A nanobody against a Spirosoma glucosaminidase domain-containing protein

The starting design is a nanobody modelled against a glucosaminidase domain-containing protein from Spirosoma, where it lies across a patch of helices and loops. All structures and binding effects here are predictions, and experiments might show otherwise.

Target: MARRWGDPVRLITETELLFPRTAVAIALLETGGFQARSMMKSHNWFGFRKNGRGFQKRIRKGYGEYASAQMMLADYQAWETDVCLRYGIKNEEQFRRWICRHYAADPDYPTKLAINLAEVNKTWQ

Starting design: QVQLVESGGGLVQVGGSLRLSCVVSGSKFRSSVIGWYRQAPGKRREMVADIYIFGYTRYAGSVKGRFTISRDNAKKTSYLQMNNVKPEDTGVYYCRLISLYDYWGQGTQVTVSS

The two are predicted to dock like this:
């Protein structure tokens, strides 16, 4: 897993998130396989816009910038748990369905996320 | 059967210090968000502090710089260190554990007196 996409995937997979595989799949999609230079520089692997959770160091062009990937992952944990409680999400499939309906406007997002998750699951060991 | 038990509440003088503890059983403590909330008589329950993965914390503006939240994963315990307490800190303090489910303790009373 981590060897295919490097240290960002290792960090997410070693993080105790509710749904770490889905987190990897989102990050792969949002960053174009961790190649989006601005997102990697800002440590914003999920494309989070300005929010009030208090983990964002600054806002640049409407998007959060984080001091570290760890701080960004703490913000992700806050978001993940809030969404799951607020919408009664109890498993990863429900979470992915919610993401596909609310997270991005892209009509192809469900297909793209499913492709990335399939790759994550295939290489996860 | 997740249980949260708060302790350490009591009477404390203005400007004094108090340390609250929350022992958690029956959960994956390490992966959960842990929070402390408080409720004064006649008021809504409000967030005081949260602690996240990697030890990152958030604080209500009214307690920032005076209170410190921490966690000990080995003891499945969260602490709220309350320093320089004020009369407005009086209330019942609740420990909250957040994962796929939302768990609360029964609360511990803190009373700040002059």
């Amino acid at each position: 897993m981590a060897r295919r996409w490097g240290d960002p995937v290792r960090l997410i997979t070693e993080t105790e998130l509710l749904f770490p595989r889905t987190a990897v799949a989102i990050a792969l999609l949002e960053t174009g396989g961790f190649q989006a230079r601005s997102m990697m520089k800002s440590h914003n692997w999920f494309g989070f816009r300005k929010n009030g959770r208090g983990f964002q160091k600054r806002i640049r062009k409407g998007y959060g910038e984080y001091a570290s990937a760890q701080m960004m992952l703490a913000d992700y944990q806050a978001w993940e748990t809030d969404v799951c409680l607020r919408y009664g999400i109890k498993n990863e499939e429900q979470f992915r369905r919610w993401i596909c309906r609310h997270y991005a406007a892209d009509p192809d997002y469900p297909t793209k996320l499913a492709i990335n998750l399939a790759e994550v699951n295939k290489t996860w060991q | 059967q997740v249980q949260l038990v708060e302790s350490g509440g009591g009477l404390v003088q203005v400007g004094g210090s108090l340390r609250l503890s929350c022992v958690v059983s029956g959960s994956k403590f390490r992966s959960s968000v842990i929070g402390w909330y408080r409720q004064a008589p006649g008021k809504r329950r409000e967030m005081v502090a949260d602690i996240y993965i990697f030890g990152y914390t958030r604080y209500a503006g009214s307690v920032k710089g005076r209170f410190t939240i921490s966690r000990d994963n080995a003891k499945k315990t969260s602490y709220l260190q309350m320093n320089n307490v004020k009369p407005e800190d009086t209330g019942v303090y609740y420990c909250r554990l957040i994962s796929l489910y939302d768990y609360w303790g029964q609360g511990t009373q803190v009373t700040v007196s002059s």

Both chains are numbered sequentially, without an antibody numbering scheme. In CDR2, binder residues Y52, I53, F54 and Y56 cover the target helix spanning Q70 to A78, while R58 reaches the target loop at R53 and F55. In CDR1, R30 and S31 rest on target E16. CDR3 meets target L85 and places L100 among target L18, F19, C84 and K90. Each step mutates the running best, initially this design.

1. When I98T+L100F is introduced, predicted binding declines. In CDR3, threonine only grazes target L85, against which isoleucine packs. F100 still meets target L18, F19 and K90 but gives up C84 and the backbone hydrogen bond to K90. Either loss could be responsible, and the starting design stays.

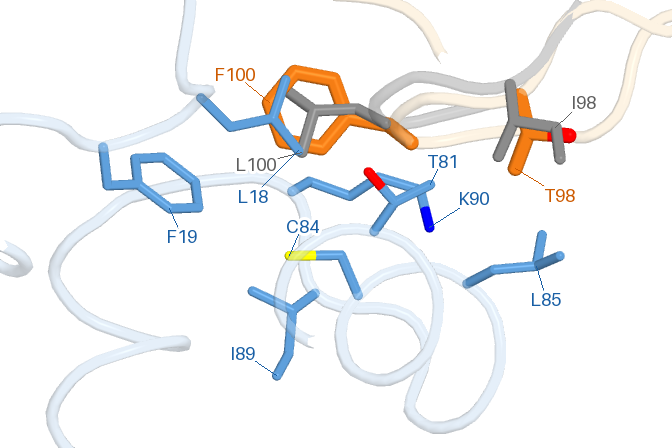
L100F and I98T near target L18, F19, L85 and K90, with old side chains gray, new ones orange and target residues blue. Each close-up shows one of several predicted models, with close polar atoms joined by dashes; a bond that most other predictions lack is treated as absent in the text.

2. S31H+R58Y greatly weakens predicted binding, and the complex can no longer be modelled reliably. In the running best, S31 touches target E16 and bonds to Q77 through backbone, while R58 hydrogen-bonds to the backbone of target R53. Rigid rings may suit these polar contacts poorly, though the two effects cannot be separated.

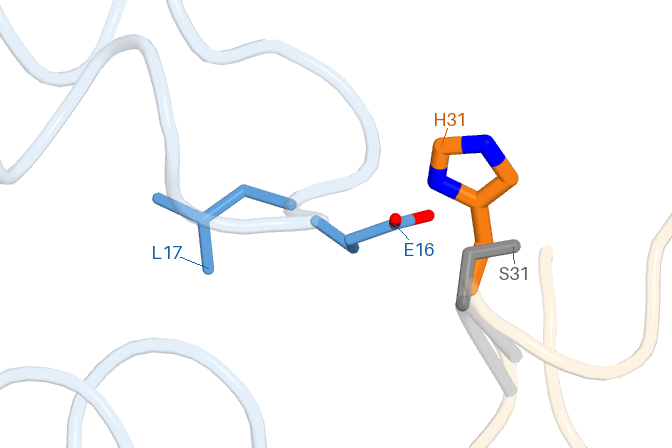
S31H beside target E16 and L17.

3. I53V+S99N: a better binder by prediction, and the new running best. The smaller V53 keeps target A74 and the backbone hydrogen bond to Q77, exchanging L73 for T15. In CDR3, N99 only brushes the target, as serine does. These modest shifts do not clearly explain the gain.

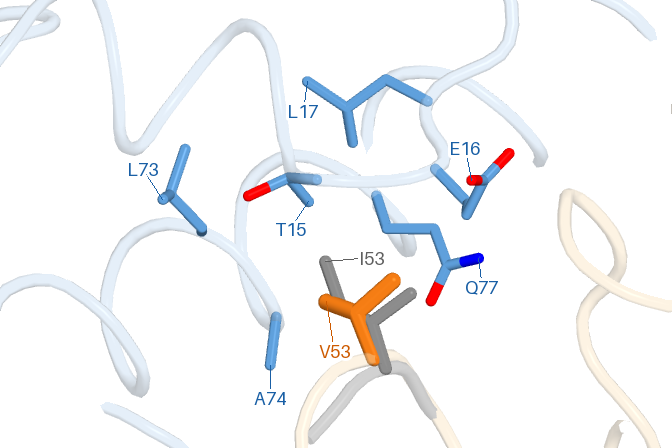
I53V among target T15, L73, A74 and Q77.

4. The V53Q+N99T pair severely compromises predicted affinity, leaving no dependable pose. Glutamine puts a long polar side chain where valine nestles against target T15, A74 and Q77. That mismatch is a plausible cause, although a branched threonine at the lightly engaged position 99 could also disturb CDR3.

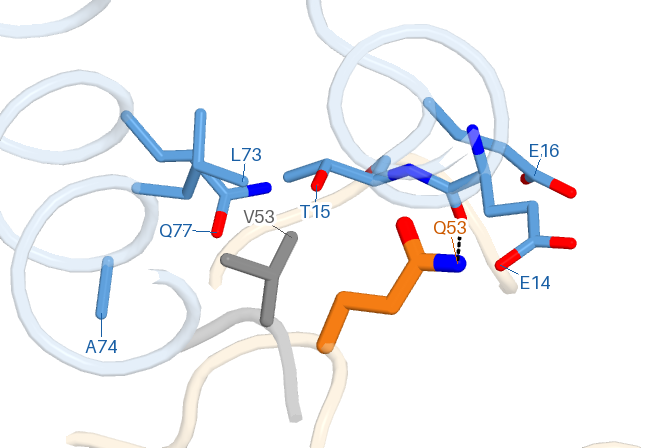
V53Q near target T15, A74 and Q77.

5. When introduced into the running best, V53L+L100T has little effect on predicted binding and is not retained. L53 keeps valine's contacts and adds target L17. T100 loses target L18 and C84 but holds F19, K90 and the backbone hydrogen bond. Both sites seem to allow some change in size, unless a gain masks a loss.

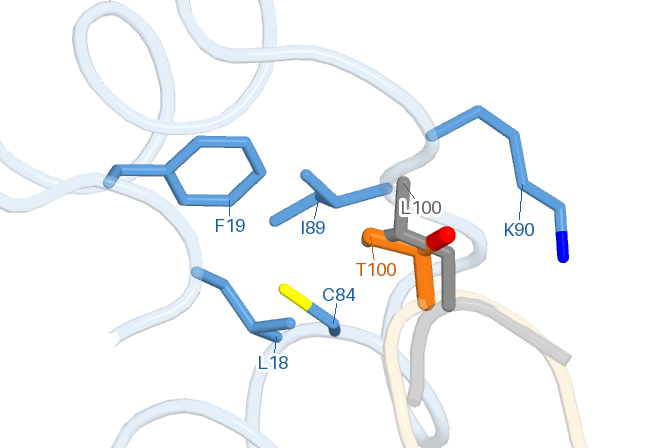
L100T beside target L18, F19, C84 and K90.

6. With Y56F+R96S, predicted binding falls steeply and the pose becomes uncertain. Phenylalanine keeps the ring that lies on target Q70, M71 and A74 but lacks the hydroxyl for bonding to S68. R96, at the base of CDR3, hardly reaches target L85, so any harm from replacing it may come through the loop's shape.

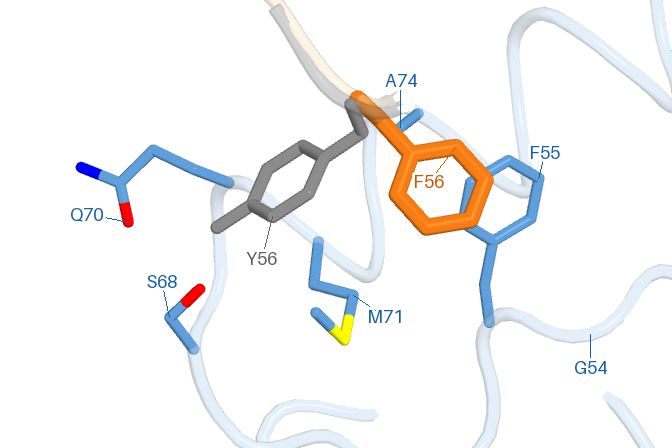
Y56F, laid onto the earlier pose, near target S68, Q70, M71 and A74.

7. S31K+R58K improves predicted binding and is carried forward. K31 rests on target E16 as serine does, and K58 preserves arginine's contact with target F55 and hydrogen bond to the R53 backbone. Since the partners are unchanged, the reason is unclear, though a positive charge near acidic E16 may help.

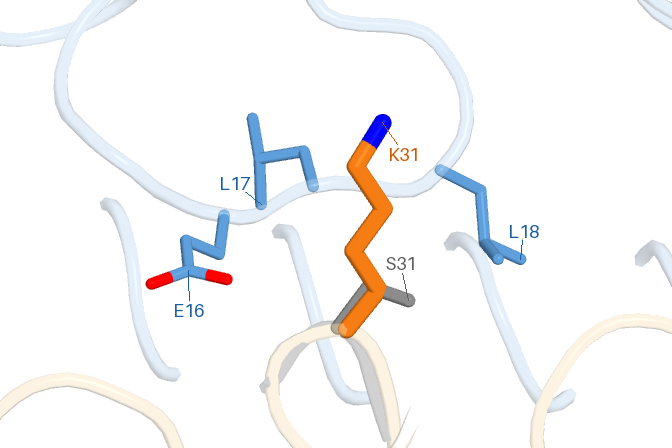
S31K beside target E16, L17 and L18.

8. R30H+N99W: a far worse predicted binder, with no reliable placement on the target. In the running best, R30 forms a salt bridge with target E16, which a shorter, mostly neutral histidine is unlikely to reproduce. Tryptophan adds great bulk where N99 just skims target L18. Either could upset the fit.

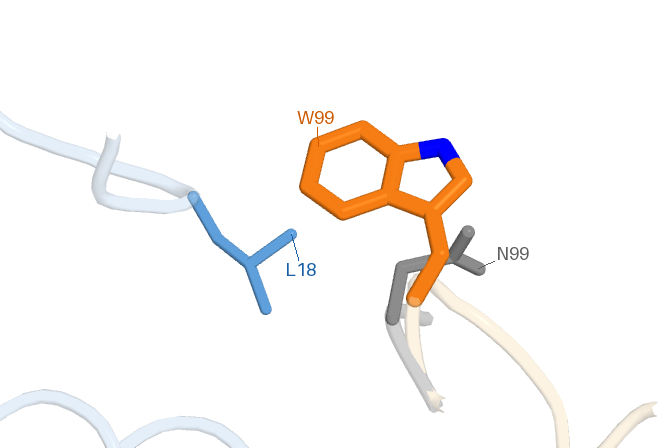
N99W, laid onto the earlier pose, near target L18.

9. The Y52R+Y101R pair sharply compromises predicted affinity, and no convincing complex emerges. Y52 normally packs on target F55 and A78, and Y101 on target K90. Arginine would bring charge to a nonpolar patch at the first site and face a like charge at the second, so both are suspect.

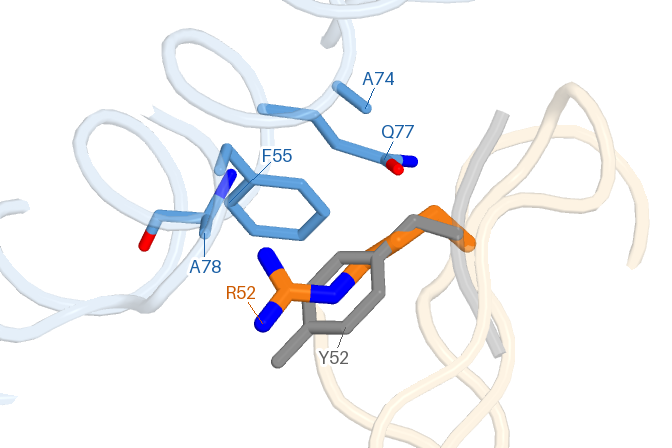
Y52R, laid onto the earlier pose, near target F55 and A78.

10. When introduced into the running best, V33N+F54E badly impairs predicted binding and leaves the pose unresolved. V33 packs on target Q77 and T81, while F54 spreads over target L11, T15, Q70 and L73. Substituting an amide and a carboxylate probably trades useful nonpolar packing for the cost of burying polar groups.

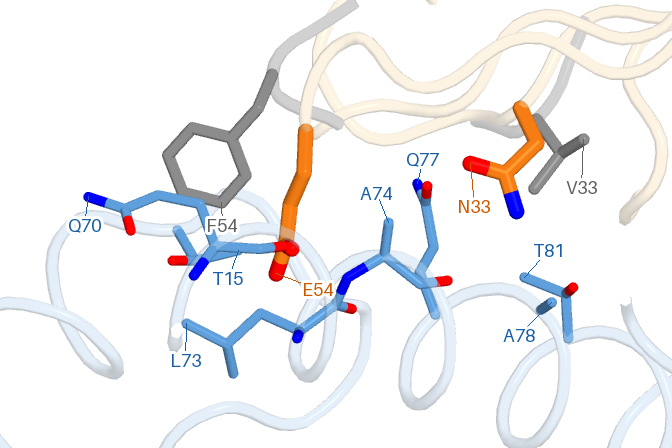
F54E and V33N, laid onto the earlier pose, near target Q70, L73, Q77 and T81.

11. When L100F+D102A is introduced, predicted binding declines. A102 still touches target L85, and F100 keeps all of leucine's packing partners, but the backbone hydrogen bond to target K90 disappears, as in step 1. A new bond from binder K31 to the target L17 backbone does not compensate. The repetition suggests that the ring pushes CDR3 out of bonding position.

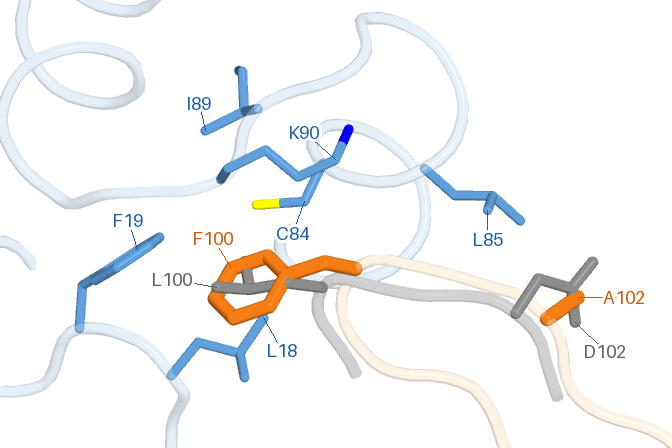
L100F and D102A near target L18, F19, L85 and K90.

12. Y56L+N99M greatly weakens predicted binding, with no trustworthy pose. Leucine removes both the flat ring on target Q70, M71 and A74 and the hydroxyl that bonds to S68. Methionine replaces the small polar N99 near target L18. Every replacement of N99 so far accompanies a large loss, but always with another mutation.

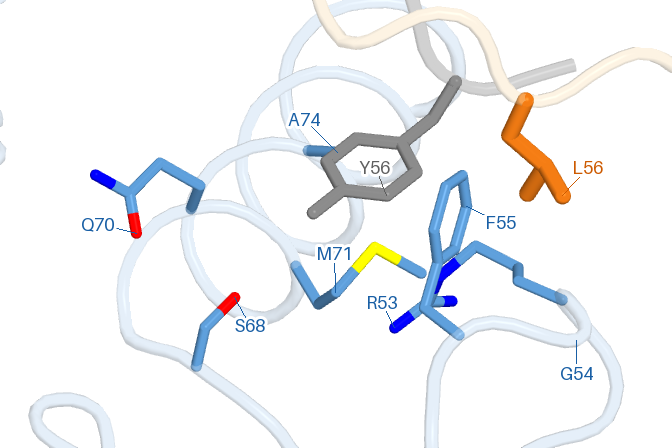
Y56L near target S68, Q70, M71 and A74.

13. K31G+Y101K: a far worse binder by prediction. G31 gives up target E16, though it gains a backbone hydrogen bond to Q77. K101 leaves target K90 and only grazes L85, and neighbouring L100 loses its backbone bond to K90. Repulsion between the lysines could loosen CDR3, consistent with step 9, but the loss at E16 may also count.

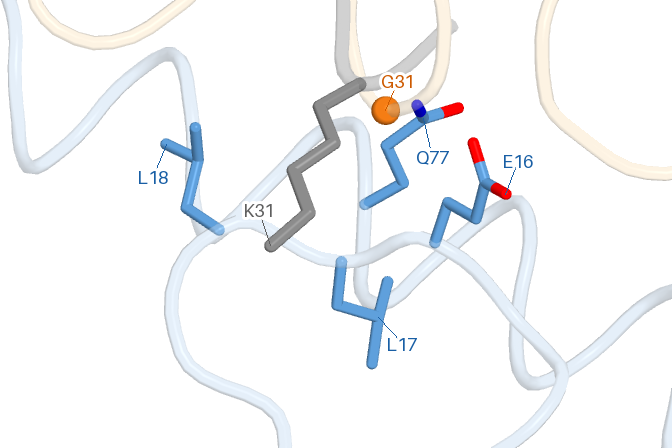
K31G near target E16, L17, L18 and Q77.

14. The Y56F+D102S pair largely spares predicted affinity and is not retained. F56 stays on target Q70, M71 and A74 without the bond to S68, and S102 keeps target L85. The tyrosine hydroxyl thus appears dispensable, which shifts suspicion for step 6 toward R96S, although the backgrounds differ.

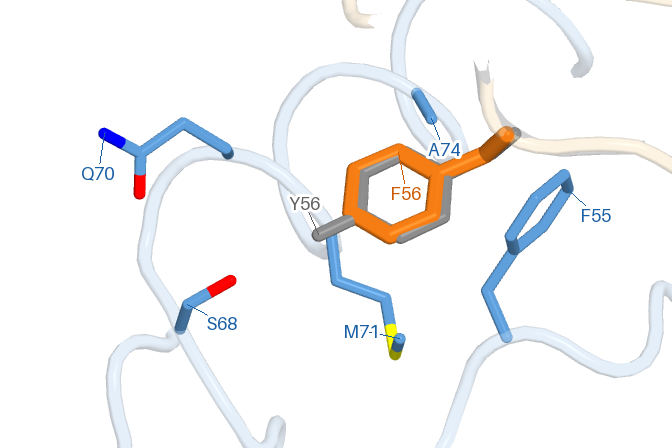
Y56F beside target S68, Q70, M71 and A74.

15. When introduced into the running best, V33I+T57A improves predicted binding, and both mutations are kept. I33 meets the same target residues as valine, Q77 and T81, and its extra carbon may fill the space better. Position 57 has no lasting target contact before or after, though an indirect effect is possible. The gain comes despite loss of the salt bridge from binder R30 to target E16.

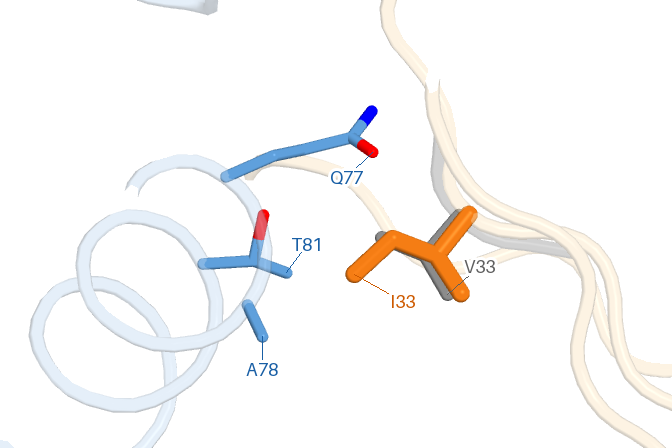
V33I against target Q77, A78 and T81.

16. With K28D+F54L, predicted binding holds about steady and the running best stands. Position 28 in CDR1 stays clear of the target. L54 lets go of target L11, T15 and L73 but keeps Q70 and gains a backbone hydrogen bond to it. Binder V53 shifts from target A74 to L73, and Y56 loses its bond to target S68. CDR2 apparently can resettle around a smaller hydrophobic residue.

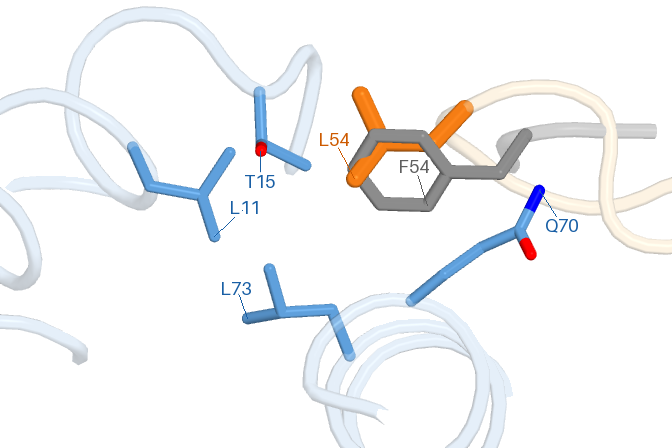
F54L near target L11, T15, Q70 and L73.

17. Y52P+F54H greatly weakens predicted binding, and the binder cannot be placed with confidence. Proline removes the ring that covers target F55 and A78 and constrains the CDR2 backbone. Histidine offers a more polar ring toward target L11 and L73. Since leucine is tolerated at 54, polarity there or the proline seems a likelier cause than reduced size.

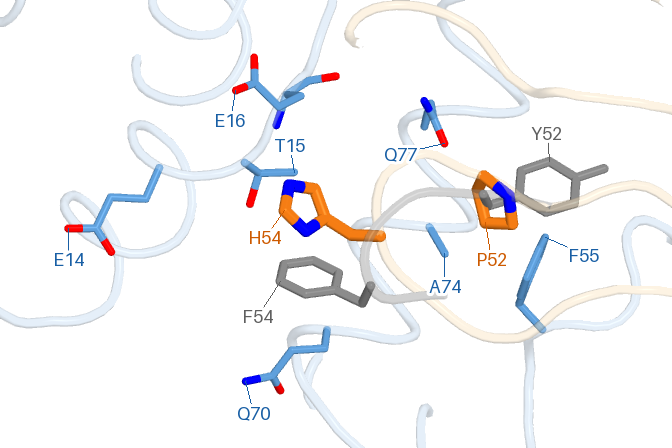
F54H and Y52P, laid onto the earlier pose, near target T15, F55, Q70 and A74.

18. V53I+Y56V: essentially no change in predicted binding, so neither is adopted. I53 regains target L73. V56 loses target S68 and Q70 but keeps M71 and A74 and adds F55. A ring at 56 therefore seems optional here, pointing toward N99M in step 12, although leucine and valine need not fit alike.

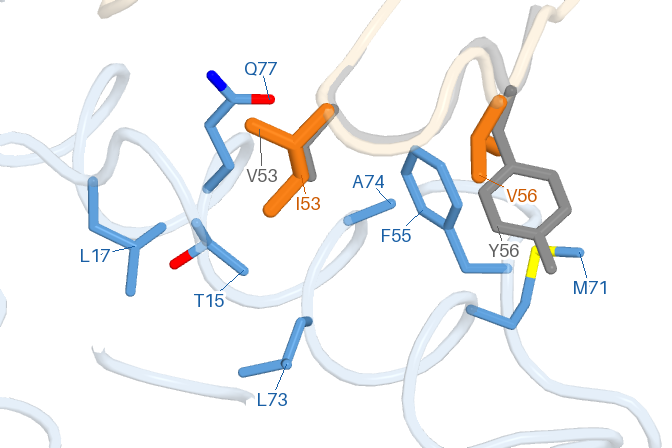
V53I and Y56V near target F55, M71, L73 and A74.

19. The K58L+L100V pair leaves predicted affinity about the same and is not retained. L58 cannot donate lysine's hydrogen bond to the target R53 backbone, but packs on target G54 and F55. V100 loses target L18 and F19 while keeping C84, K90 and the backbone bond. As with threonine, reduced packing seems tolerable while that bond survives.

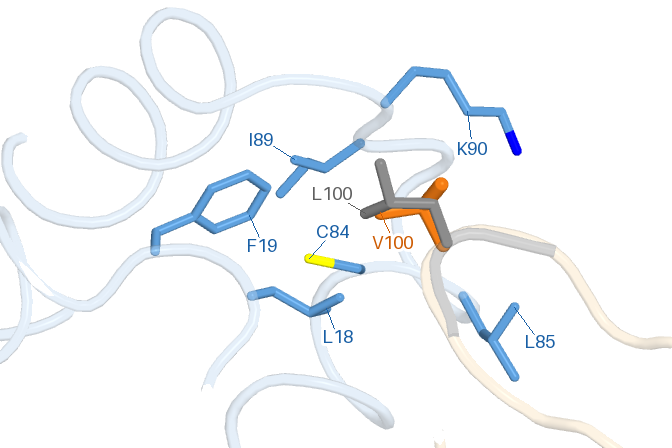
L100V beside target L18, F19, C84 and K90.

The best design overall comes from step 15 and carries S31K+V33I+I53V+T57A+R58K+S99N. It has a confidently modelled interface and is predicted to bind far better than the start.

Final design: QVQLVESGGGLVQVGGSLRLSCVVSGSKFRKSIIGWYRQAPGKRREMVADIYVFGYAKYAGSVKGRFTISRDNAKKTSYLQMNNVKPEDTGVYYCRLINLYDYWGQGTQVTVSS

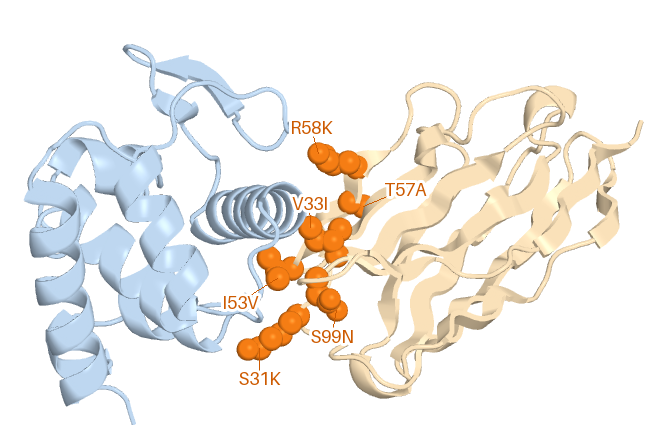
The final complex, with the target pale blue, the binder pale orange and side chains that differ from the start as orange spheres.

Against this target, the predictions favor nonpolar packing along the helix from Q70 to T81. On the binder, that means isoleucine at 33, tyrosine at 52, an aliphatic residue at 53 with its backbone bond to target Q77, phenylalanine or leucine at 54, and tyrosine, phenylalanine or valine at 56. At the edges, they favor R30 and K31 beside target E16, and lysine or leucine at 58 against target F55. In CDR3, they favor I98 on target L85, Y101 on target K90, and leucine, valine or threonine at 100, which preserve the backbone bond to K90.

The changes to avoid are phenylalanine at 100, positive charge at 101, polar or charged replacements at 33 and 52 to 54, proline at 52, bulk at 99 and removal of R96. Because mutations come in pairs throughout, each of these preferences remains an inference.